The target is a bacterial YCII-like protein with this sequence: MNYMLLIYLDEQAPQMDEAGAKKCGGLAERLGASGHWIAGGILQPTPTATSLRVRQGRRLVTDGPFAETREQLAGYMLIEAKDLDEALEIASQHPVAEFGTVEVRPLREIPVVEVAGRS

The starting design is a 72-residue minibinder: SERERRRREYEEEAESLAQQKEDVQKRLSELNRLRRENPGDPDIERAIQEAAARLLMIILAEDAVEEAMAAQ

Backbone model:
């Protein structure tokens, strides 16, 4: 089952240093070797964000992130895990879990084609 | 009413996002299978990364629509 790990941190607090970045790389490597890794990325800080909405065919563009929150989205990891407990174990290994938040979002399973009316 | 029209627009956006999410998830499942058959292929890796990034953006947009509807 797939889980999206959303990495939130407070951009006004001390940021992850080189040692923390190395731990993130090490985690990605281990997850790749164990078959849990699908993809991931680190986002640029929220001052670099641009928000876009489309209403009635019109683009509405504003500077900054859409939502203002205490902790801001800084990265993501898409993983395959057998259950939520395993996904939480993986999430707990992310360095940000100690000073920010790792939100674990289960993804809806893709429906297998069902035989309508089995009957 | 203007409020009712706005609510319908959000509901239509939410439905469209749900469909896009399902399509991206199907593509990602296929790409992940191809990666297992073709380990280290840079084109497959790039496609997976692009699909995962799109999936993230759809999830965030769904959250934004829900927040906007709750604020109505």
């Amino acid at each position: 089952m797939n889980y999206m790990l959303l990495i939130y941190l407070d951009e006004q607090a001390p940021q992850m240093d080189e040692a923390g970045a190395k731990k993130c790389g090490g985690l990605a490597e281990r997850l790749g070797a164990s078959g849990h890794w699908i993809a991931g990325g680190i986002l640029q800080p929220t001052p670099t964000a641009t928000s876009l909405r489309v209403r009635q065919g019109r683009r509405l563009v504003t500077d900054g992130p859409f939502a203002e929150t205490r902790e801001q989205l800084a990265g993501y990891m898409l993983i395959e895990a057998k259950d939520l407990d395993e996904a939480l174990e993986i999430a707990s290994q992310h360095p940000v879990a100690e000073f920010g938040t790792v939100e674990v979002r289960p993804l809806r399973e893709i429906p297998v084609v069902e035989v309508a009316g089995r009957s | 009413s203007e409020r009712e029209r706005r609510r319908r627009e959000y509901e239509e956006e939410a439905e469209s996002l749900a469909q896009q999410k399902e399509d991206v998830q199907k593509r990602l499942s296929e790409l992940n299978r191809l990666r297992r058959e073709n380990p280290g292929d840079p084109d497959i890796e790039r496609a997976i990364q692009e699909a995962a990034a799109r999936l993230l953006m759809i999830i965030l947009a769904e959250d934004a629509v829900e927040e906007a509807m709750a604020a109505q």

The site consists mainly of target β-strands and nearby loops, faced by two binder helices. Every structure and every change in binding described here is predicted, and none is measured. Each variant is compared with the parent, the best design up to that point. Residues belong to the binder unless identified as the target's.

## Variant 1

In the computational model, does p.Ala52Asp tighten or loosen the complex? It loosens it greatly. Ala52, on helix 2, lightly brushes target Met4, Ala39, Tyr76 and Leu78, whereas the aspartate variant has no reliably modelled pose. Burying a negative charge against this largely nonpolar patch is probably costly.

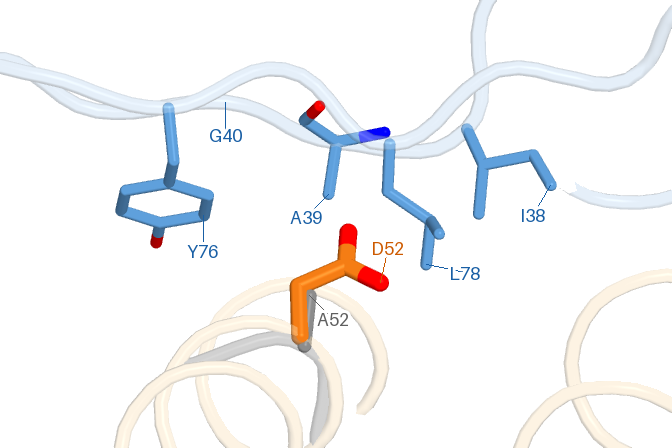
p.Ala52Asp is overlaid on the parent's pose, with the old side chain gray, the new one orange, and target Ile38, Ala39, Gly40, Tyr76 and Leu78 blue. Only one of the repeated predictions is pictured each time, with dashes for its possible hydrogen bonds; a bond that most other predictions lack is treated as absent in the text.

## Variant 2

Would you expect p.Ala52Ser to loosen the binder's hold? Yes, the predicted hold is far looser, and the binder cannot be placed with confidence. Serine adds only a hydroxyl group, which suggests that the patch around target Leu78 tolerates even uncharged polarity poorly.

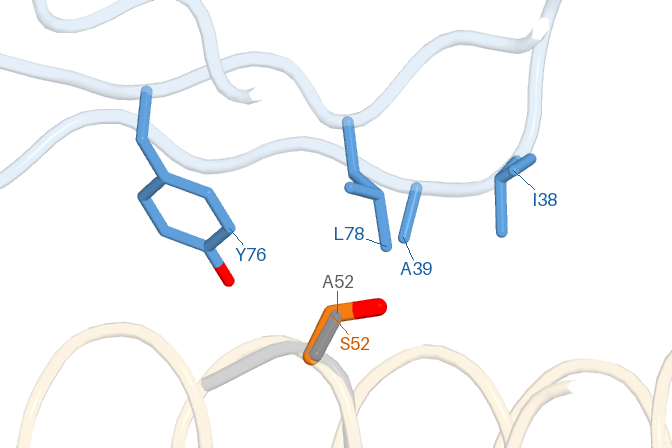
p.Ala52Ser is overlaid on the parent's pose beside target Ile38, Ala39, Tyr76 and Leu78.

## Variant 3

True or false: p.Arg35Glu weakens predicted binding. True, and by a wide margin. Arg35, on helix 1, hydrogen-bonds to the backbone of target Trp37 and Ile38 and rests against the latter. With glutamate, no dependable complex emerges, plausibly because a carboxylate cannot donate hydrogen bonds to backbone carbonyls.

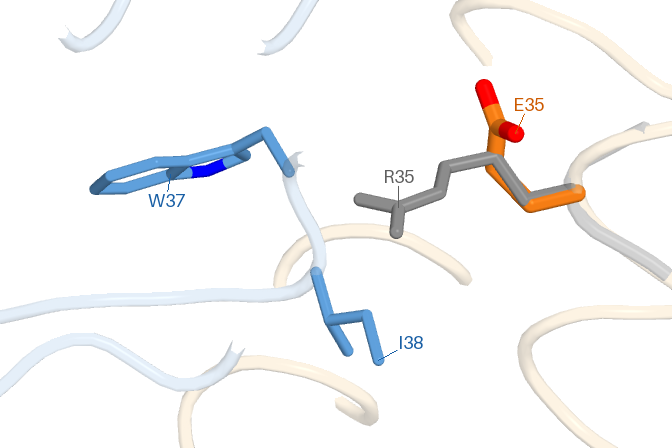
p.Arg35Glu is superimposed on the parent's pose near target Trp37 and Ile38.

## Variant 4

Does p.Arg35Met + p.Ala52Leu tighten or loosen the modelled complex? It loosens it severely, leaving the pose uncertain. Methionine cannot reproduce arginine's hydrogen bonds, and leucine may crowd the space near target Leu78. Because the mutations come together, their shares of the loss are unknown.

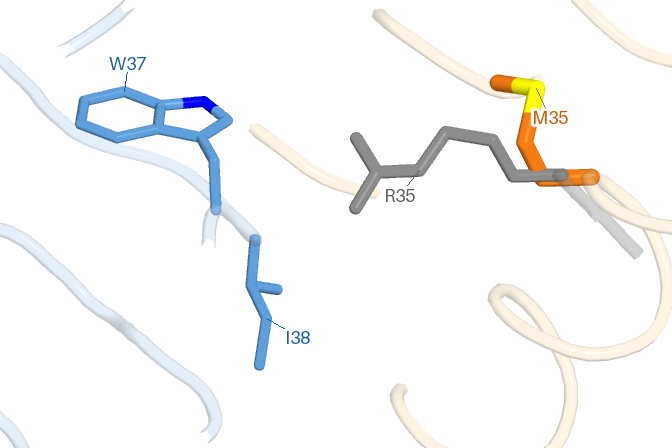
p.Arg35Met is overlaid on the parent's pose beside target Trp37 and Ile38.

## Variant 5

Would you expect p.Glu67Leu to loosen the hold on the target? Yes, the computed hold loosens. Glu67, late in helix 2, only grazes target Phe66. Leucine might seem a good partner for that ring, yet the variant has no trustworthy pose. So faint an original contact does not explain the loss.

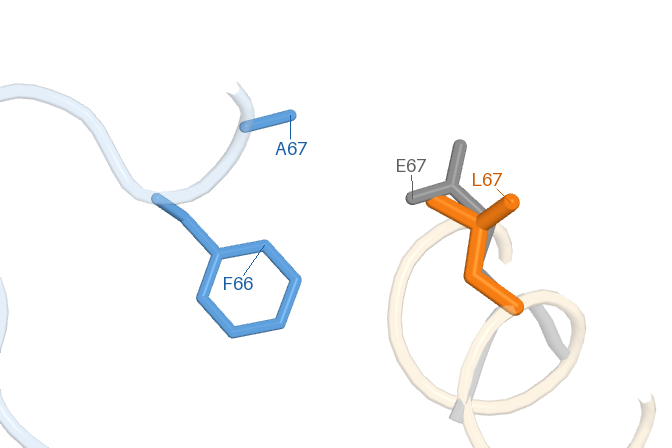
p.Glu67Leu is shown with target Phe66 and Ala67.

## Variant 6

True or false: p.Arg35Leu makes this a weaker binder. True, it is predicted to be much weaker, with no clear binding arrangement. Leucine could in principle lie against target Ile38, but its side chain forms no hydrogen bonds. Together with the glutamate result, this suggests that Arg35's bonds to the target backbone matter.

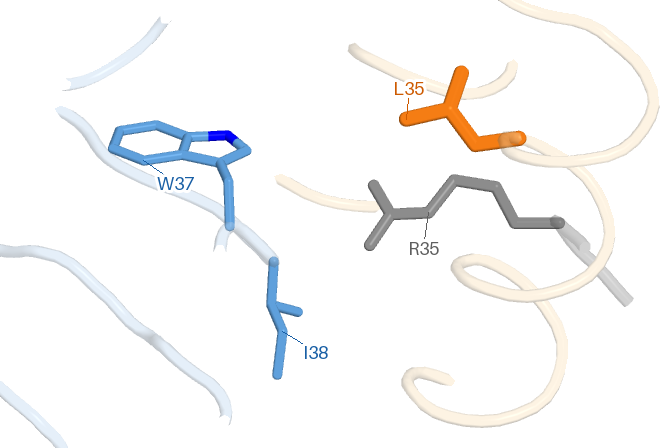
p.Arg35Leu appears beside target Trp37 and Ile38.

## Variant 7

In the model, does p.Leu56Pro + p.Ile59Thr tighten or loosen the complex? It loosens it drastically. On helix 2, Leu56 meets target Tyr76 and Ile59 meets target Met4, but the variant cannot be positioned reliably. Proline may distort the helix and threonine offers less nonpolar surface, so either could contribute.

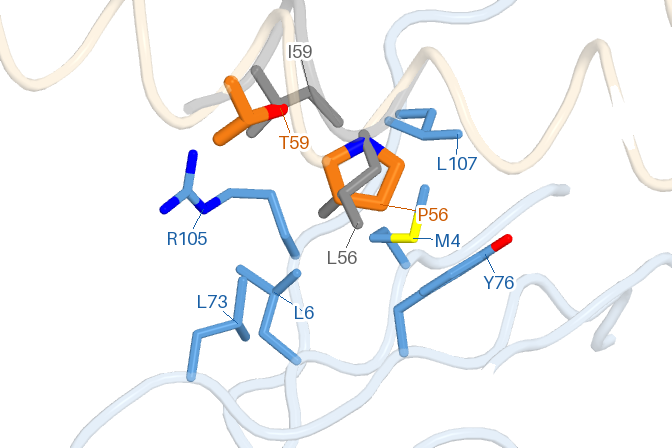
p.Leu56Pro + p.Ile59Thr is overlaid on the parent's pose near target Met4, Leu73, Tyr76 and Arg105.

## Variant 8

Would you expect p.Leu56Ile to loosen the binder's grip? Yes, the predicted grip is far weaker. Leucine's contact with target Tyr76 gives way to an uncertain pose. Isoleucine is the same size but branches nearer the backbone, so shape appears to count here as well as hydrophobicity.

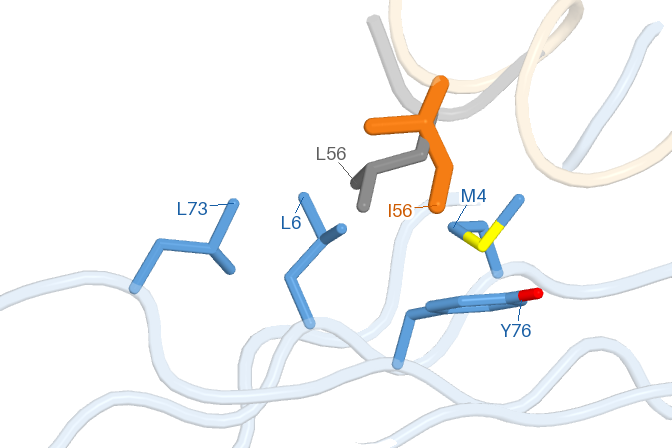
p.Leu56Ile is drawn with target Met4, Leu6, Leu73 and Tyr76.

## Variant 9

True or false: p.Lys26Ile + p.Ser29Lys weakens binding. False, predicted binding strengthens, and this variant becomes the parent. On helix 1, Ile26 lies against target Ile110, as Lys26 does before the change. Ser29 skims that same residue, while Lys29 has no lasting target contact. Isoleucine may be the better nonpolar partner, but neither mutation is tested alone.

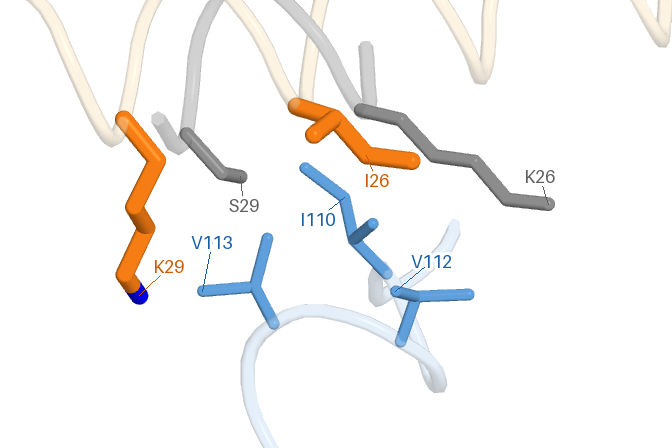
p.Lys26Ile + p.Ser29Lys is shown with target Ile110, Val112 and Val113.

## Variant 10

Does p.Leu56Ala tighten or loosen the computed complex? It loosens it greatly. In this parent, Leu56 contacts target Leu73 and Tyr76, whereas alanine contacts target Met4 and Tyr76. Elsewhere, Ala52 settles against target Leu78 and Ile59 against target Arg105. These gains apparently cannot make up for the space alanine leaves unfilled.

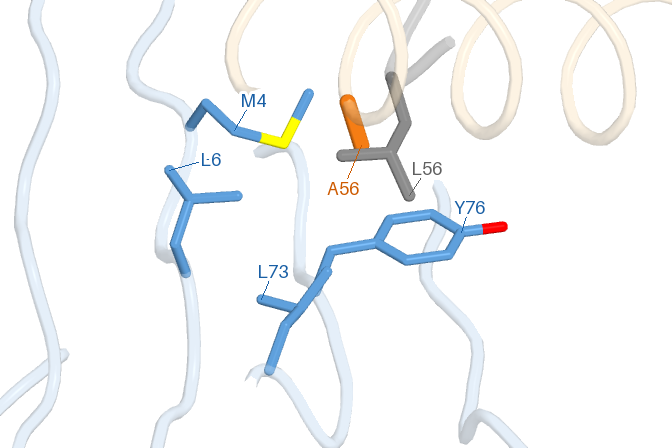
p.Leu56Ala appears among target Met4, Leu6, Leu73 and Tyr76.

## Variant 11

Would you expect p.Gln25Tyr to loosen the hold? Yes, it loosens in the model. Gln25, on helix 1, hydrogen-bonds to the backbone of target Arg108 and leans on target Ile110. Tyrosine instead presses against target Asn2, Leu107 and Arg108, while Leu56 loses touch with target Leu73. The new packing seems a poor trade for the backbone bond.

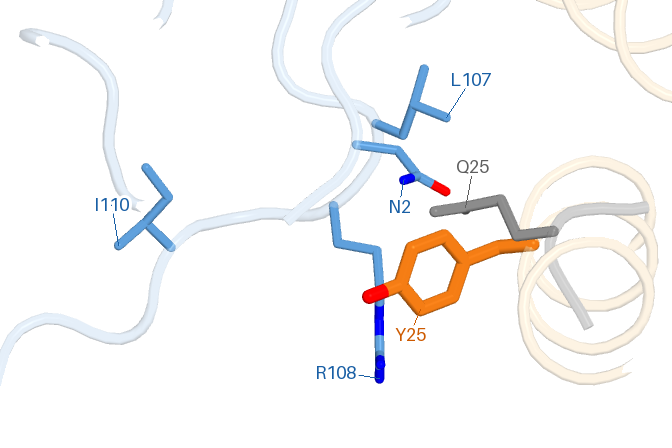
p.Gln25Tyr is drawn with target Asn2, Leu107, Arg108 and Ile110.

## Variant 12

True or false: p.Gln49Glu + p.Leu56Lys weakens predicted binding. True, it becomes far weaker, without a credible pose. In the parent, Gln49 on helix 2 makes marginal contact with target Ala39, Gly40 and Tyr76, and Leu56 sits against target Leu73 and Tyr76. Charge probably suits this surface badly, though the two effects cannot be separated.

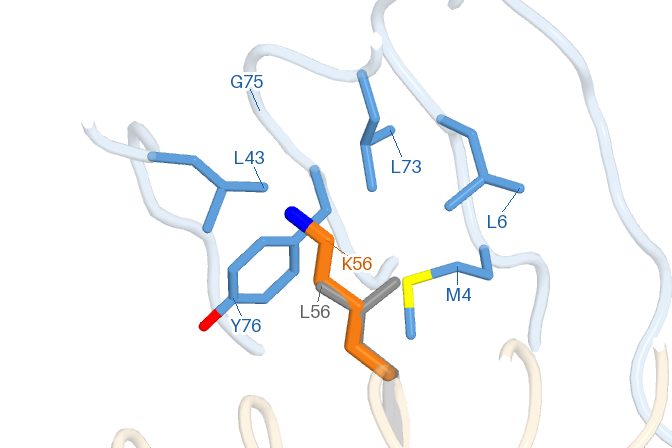
p.Leu56Lys is superimposed on the parent's pose near target Met4, Leu6, Leu73 and Tyr76.

## Variant 13

In the computational model, does p.Asn32Gln tighten or loosen the complex? It tightens it, and the mutation is carried forward. Asn32, on helix 1, hardly reaches target Ile38, whereas glutamine packs against it. The extra methylene group likely supplies the reach, and the gain comes despite Leu56 losing contact with target Leu73.

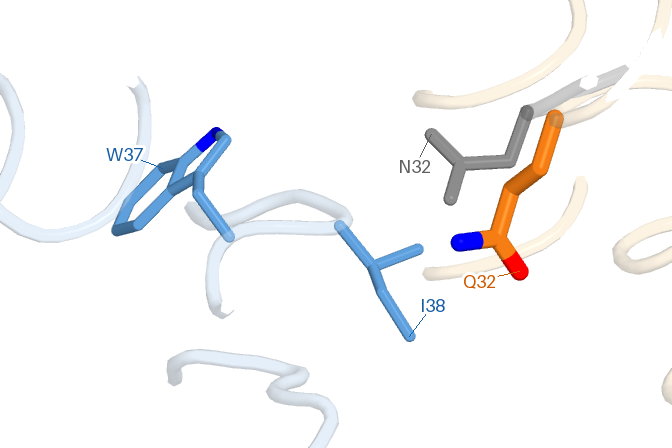
p.Asn32Gln is shown beside target Trp37 and Ile38.

## Variant 14

Would you expect p.Lys21Ser to loosen the binder's hold? No, the predicted hold tightens, making this the new parent. Neither side chain at this helix 1 position consistently touches the target, so direct contacts offer no explanation. Elsewhere, Gln25, Leu28 and Ala52 gain packing against target Leu107, Ile38 and Leu78, respectively, while Leu55 loses target Met4 and Leu78. The binder may be seated a little differently.

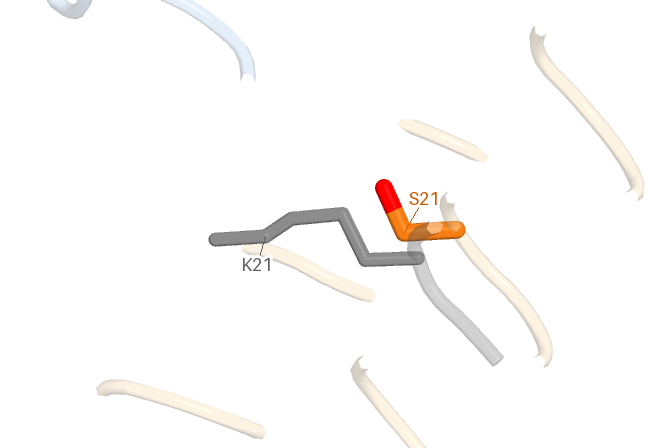
p.Lys21Ser is shown with no target residue close enough to draw.

## Variant 15

True or false: p.Gln32Asn makes the binder weaker. True, modelled binding weakens, so Gln32 stays. Restoring the shorter amide reduces the packing against target Ile38 to a glancing touch, supporting the inference that length matters here.

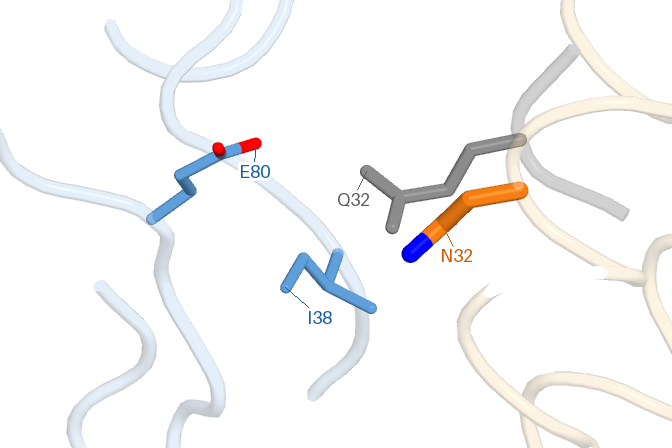
p.Gln32Asn appears with target Ile38 and Glu80.

## Variant 16

Does p.Ile48Lys tighten or loosen the predicted complex? It loosens it. Lysine, on helix 2, keeps isoleucine's contact with target Ile38 and adds a hydrogen bond to that residue's backbone, while Leu56 regains target Leu73. However, Arg35 loses its bonds to the backbone of target Trp37 and Ile38. Lysine may be displacing a more valuable partner.

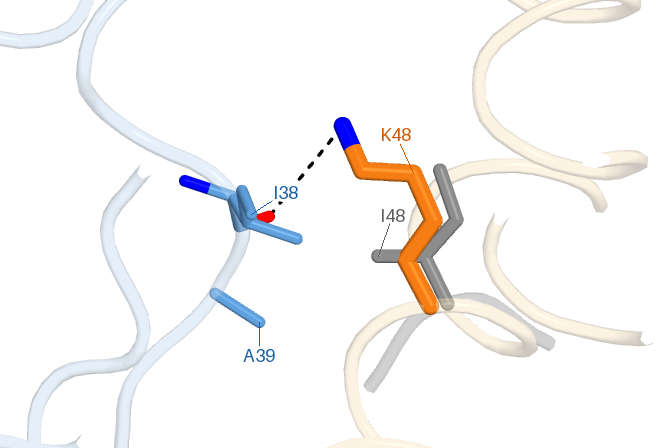
p.Ile48Lys is drawn beside target Ile38 and Ala39.

## Variant 17

Would you expect p.Leu56Trp to loosen the hold on the target? Yes, the computed hold is far looser. Leucine fits against target Tyr76, but tryptophan yields no convincing pose. Its large ring system probably overfills a space suited to leucine's shape.

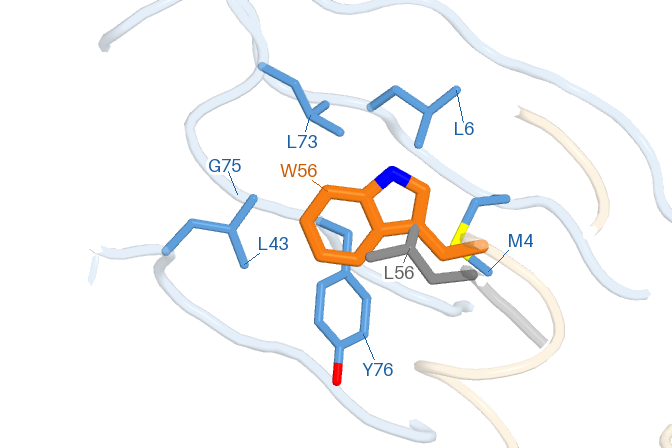
p.Leu56Trp is overlaid on the parent's pose near target Met4, Leu6, Leu73 and Tyr76.

## The resulting design

The best design is variant 14, which carries p.Lys21Ser + p.Lys26Ile + p.Ser29Lys + p.Asn32Gln and is predicted to bind far better than the start, in a confidently modelled complex.

Its sequence is: SERERRRREYEEEAESLAQQSEDVQIRLKELQRLRRENPGDPDIERAIQEAAARLLMIILAEDAVEEAMAAQ

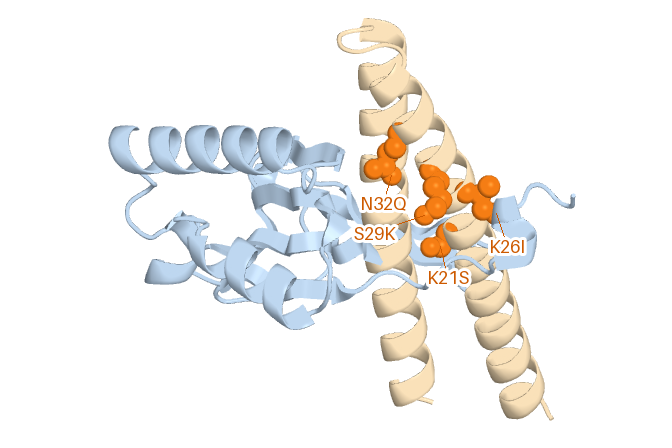
The whole final complex shows the target in pale blue and the binder in pale orange, with side chains that differ from the start as orange spheres.

## What this target wants

On helix 2, the predictions favor closely fitting nonpolar side chains: isoleucine at 48 against target Ile38, alanine at 52 against target Leu78, and leucine at 56 against target Tyr76. Ile59 and Leu60 extend this packing, Gln49 hydrogen-bonds to target Gly40 and Tyr76, and Asp63 forms a salt bridge with target Arg105, although none of these is varied alone.

On helix 1, they favor hydrogen bonds to the target backbone, from arginine at 35 to target Trp37 and Ile38 and from glutamine at 25 to target Arg108. They also favor glutamine's reach at 32, serine at 21, and Ile26 together with Lys29.

The predictions argue against polarity at 52, a smaller, bulkier or β-branched residue at 56, leucine at 67, and changes that sacrifice the backbone hydrogen bonds, whether directly or through a neighbor such as lysine at 48.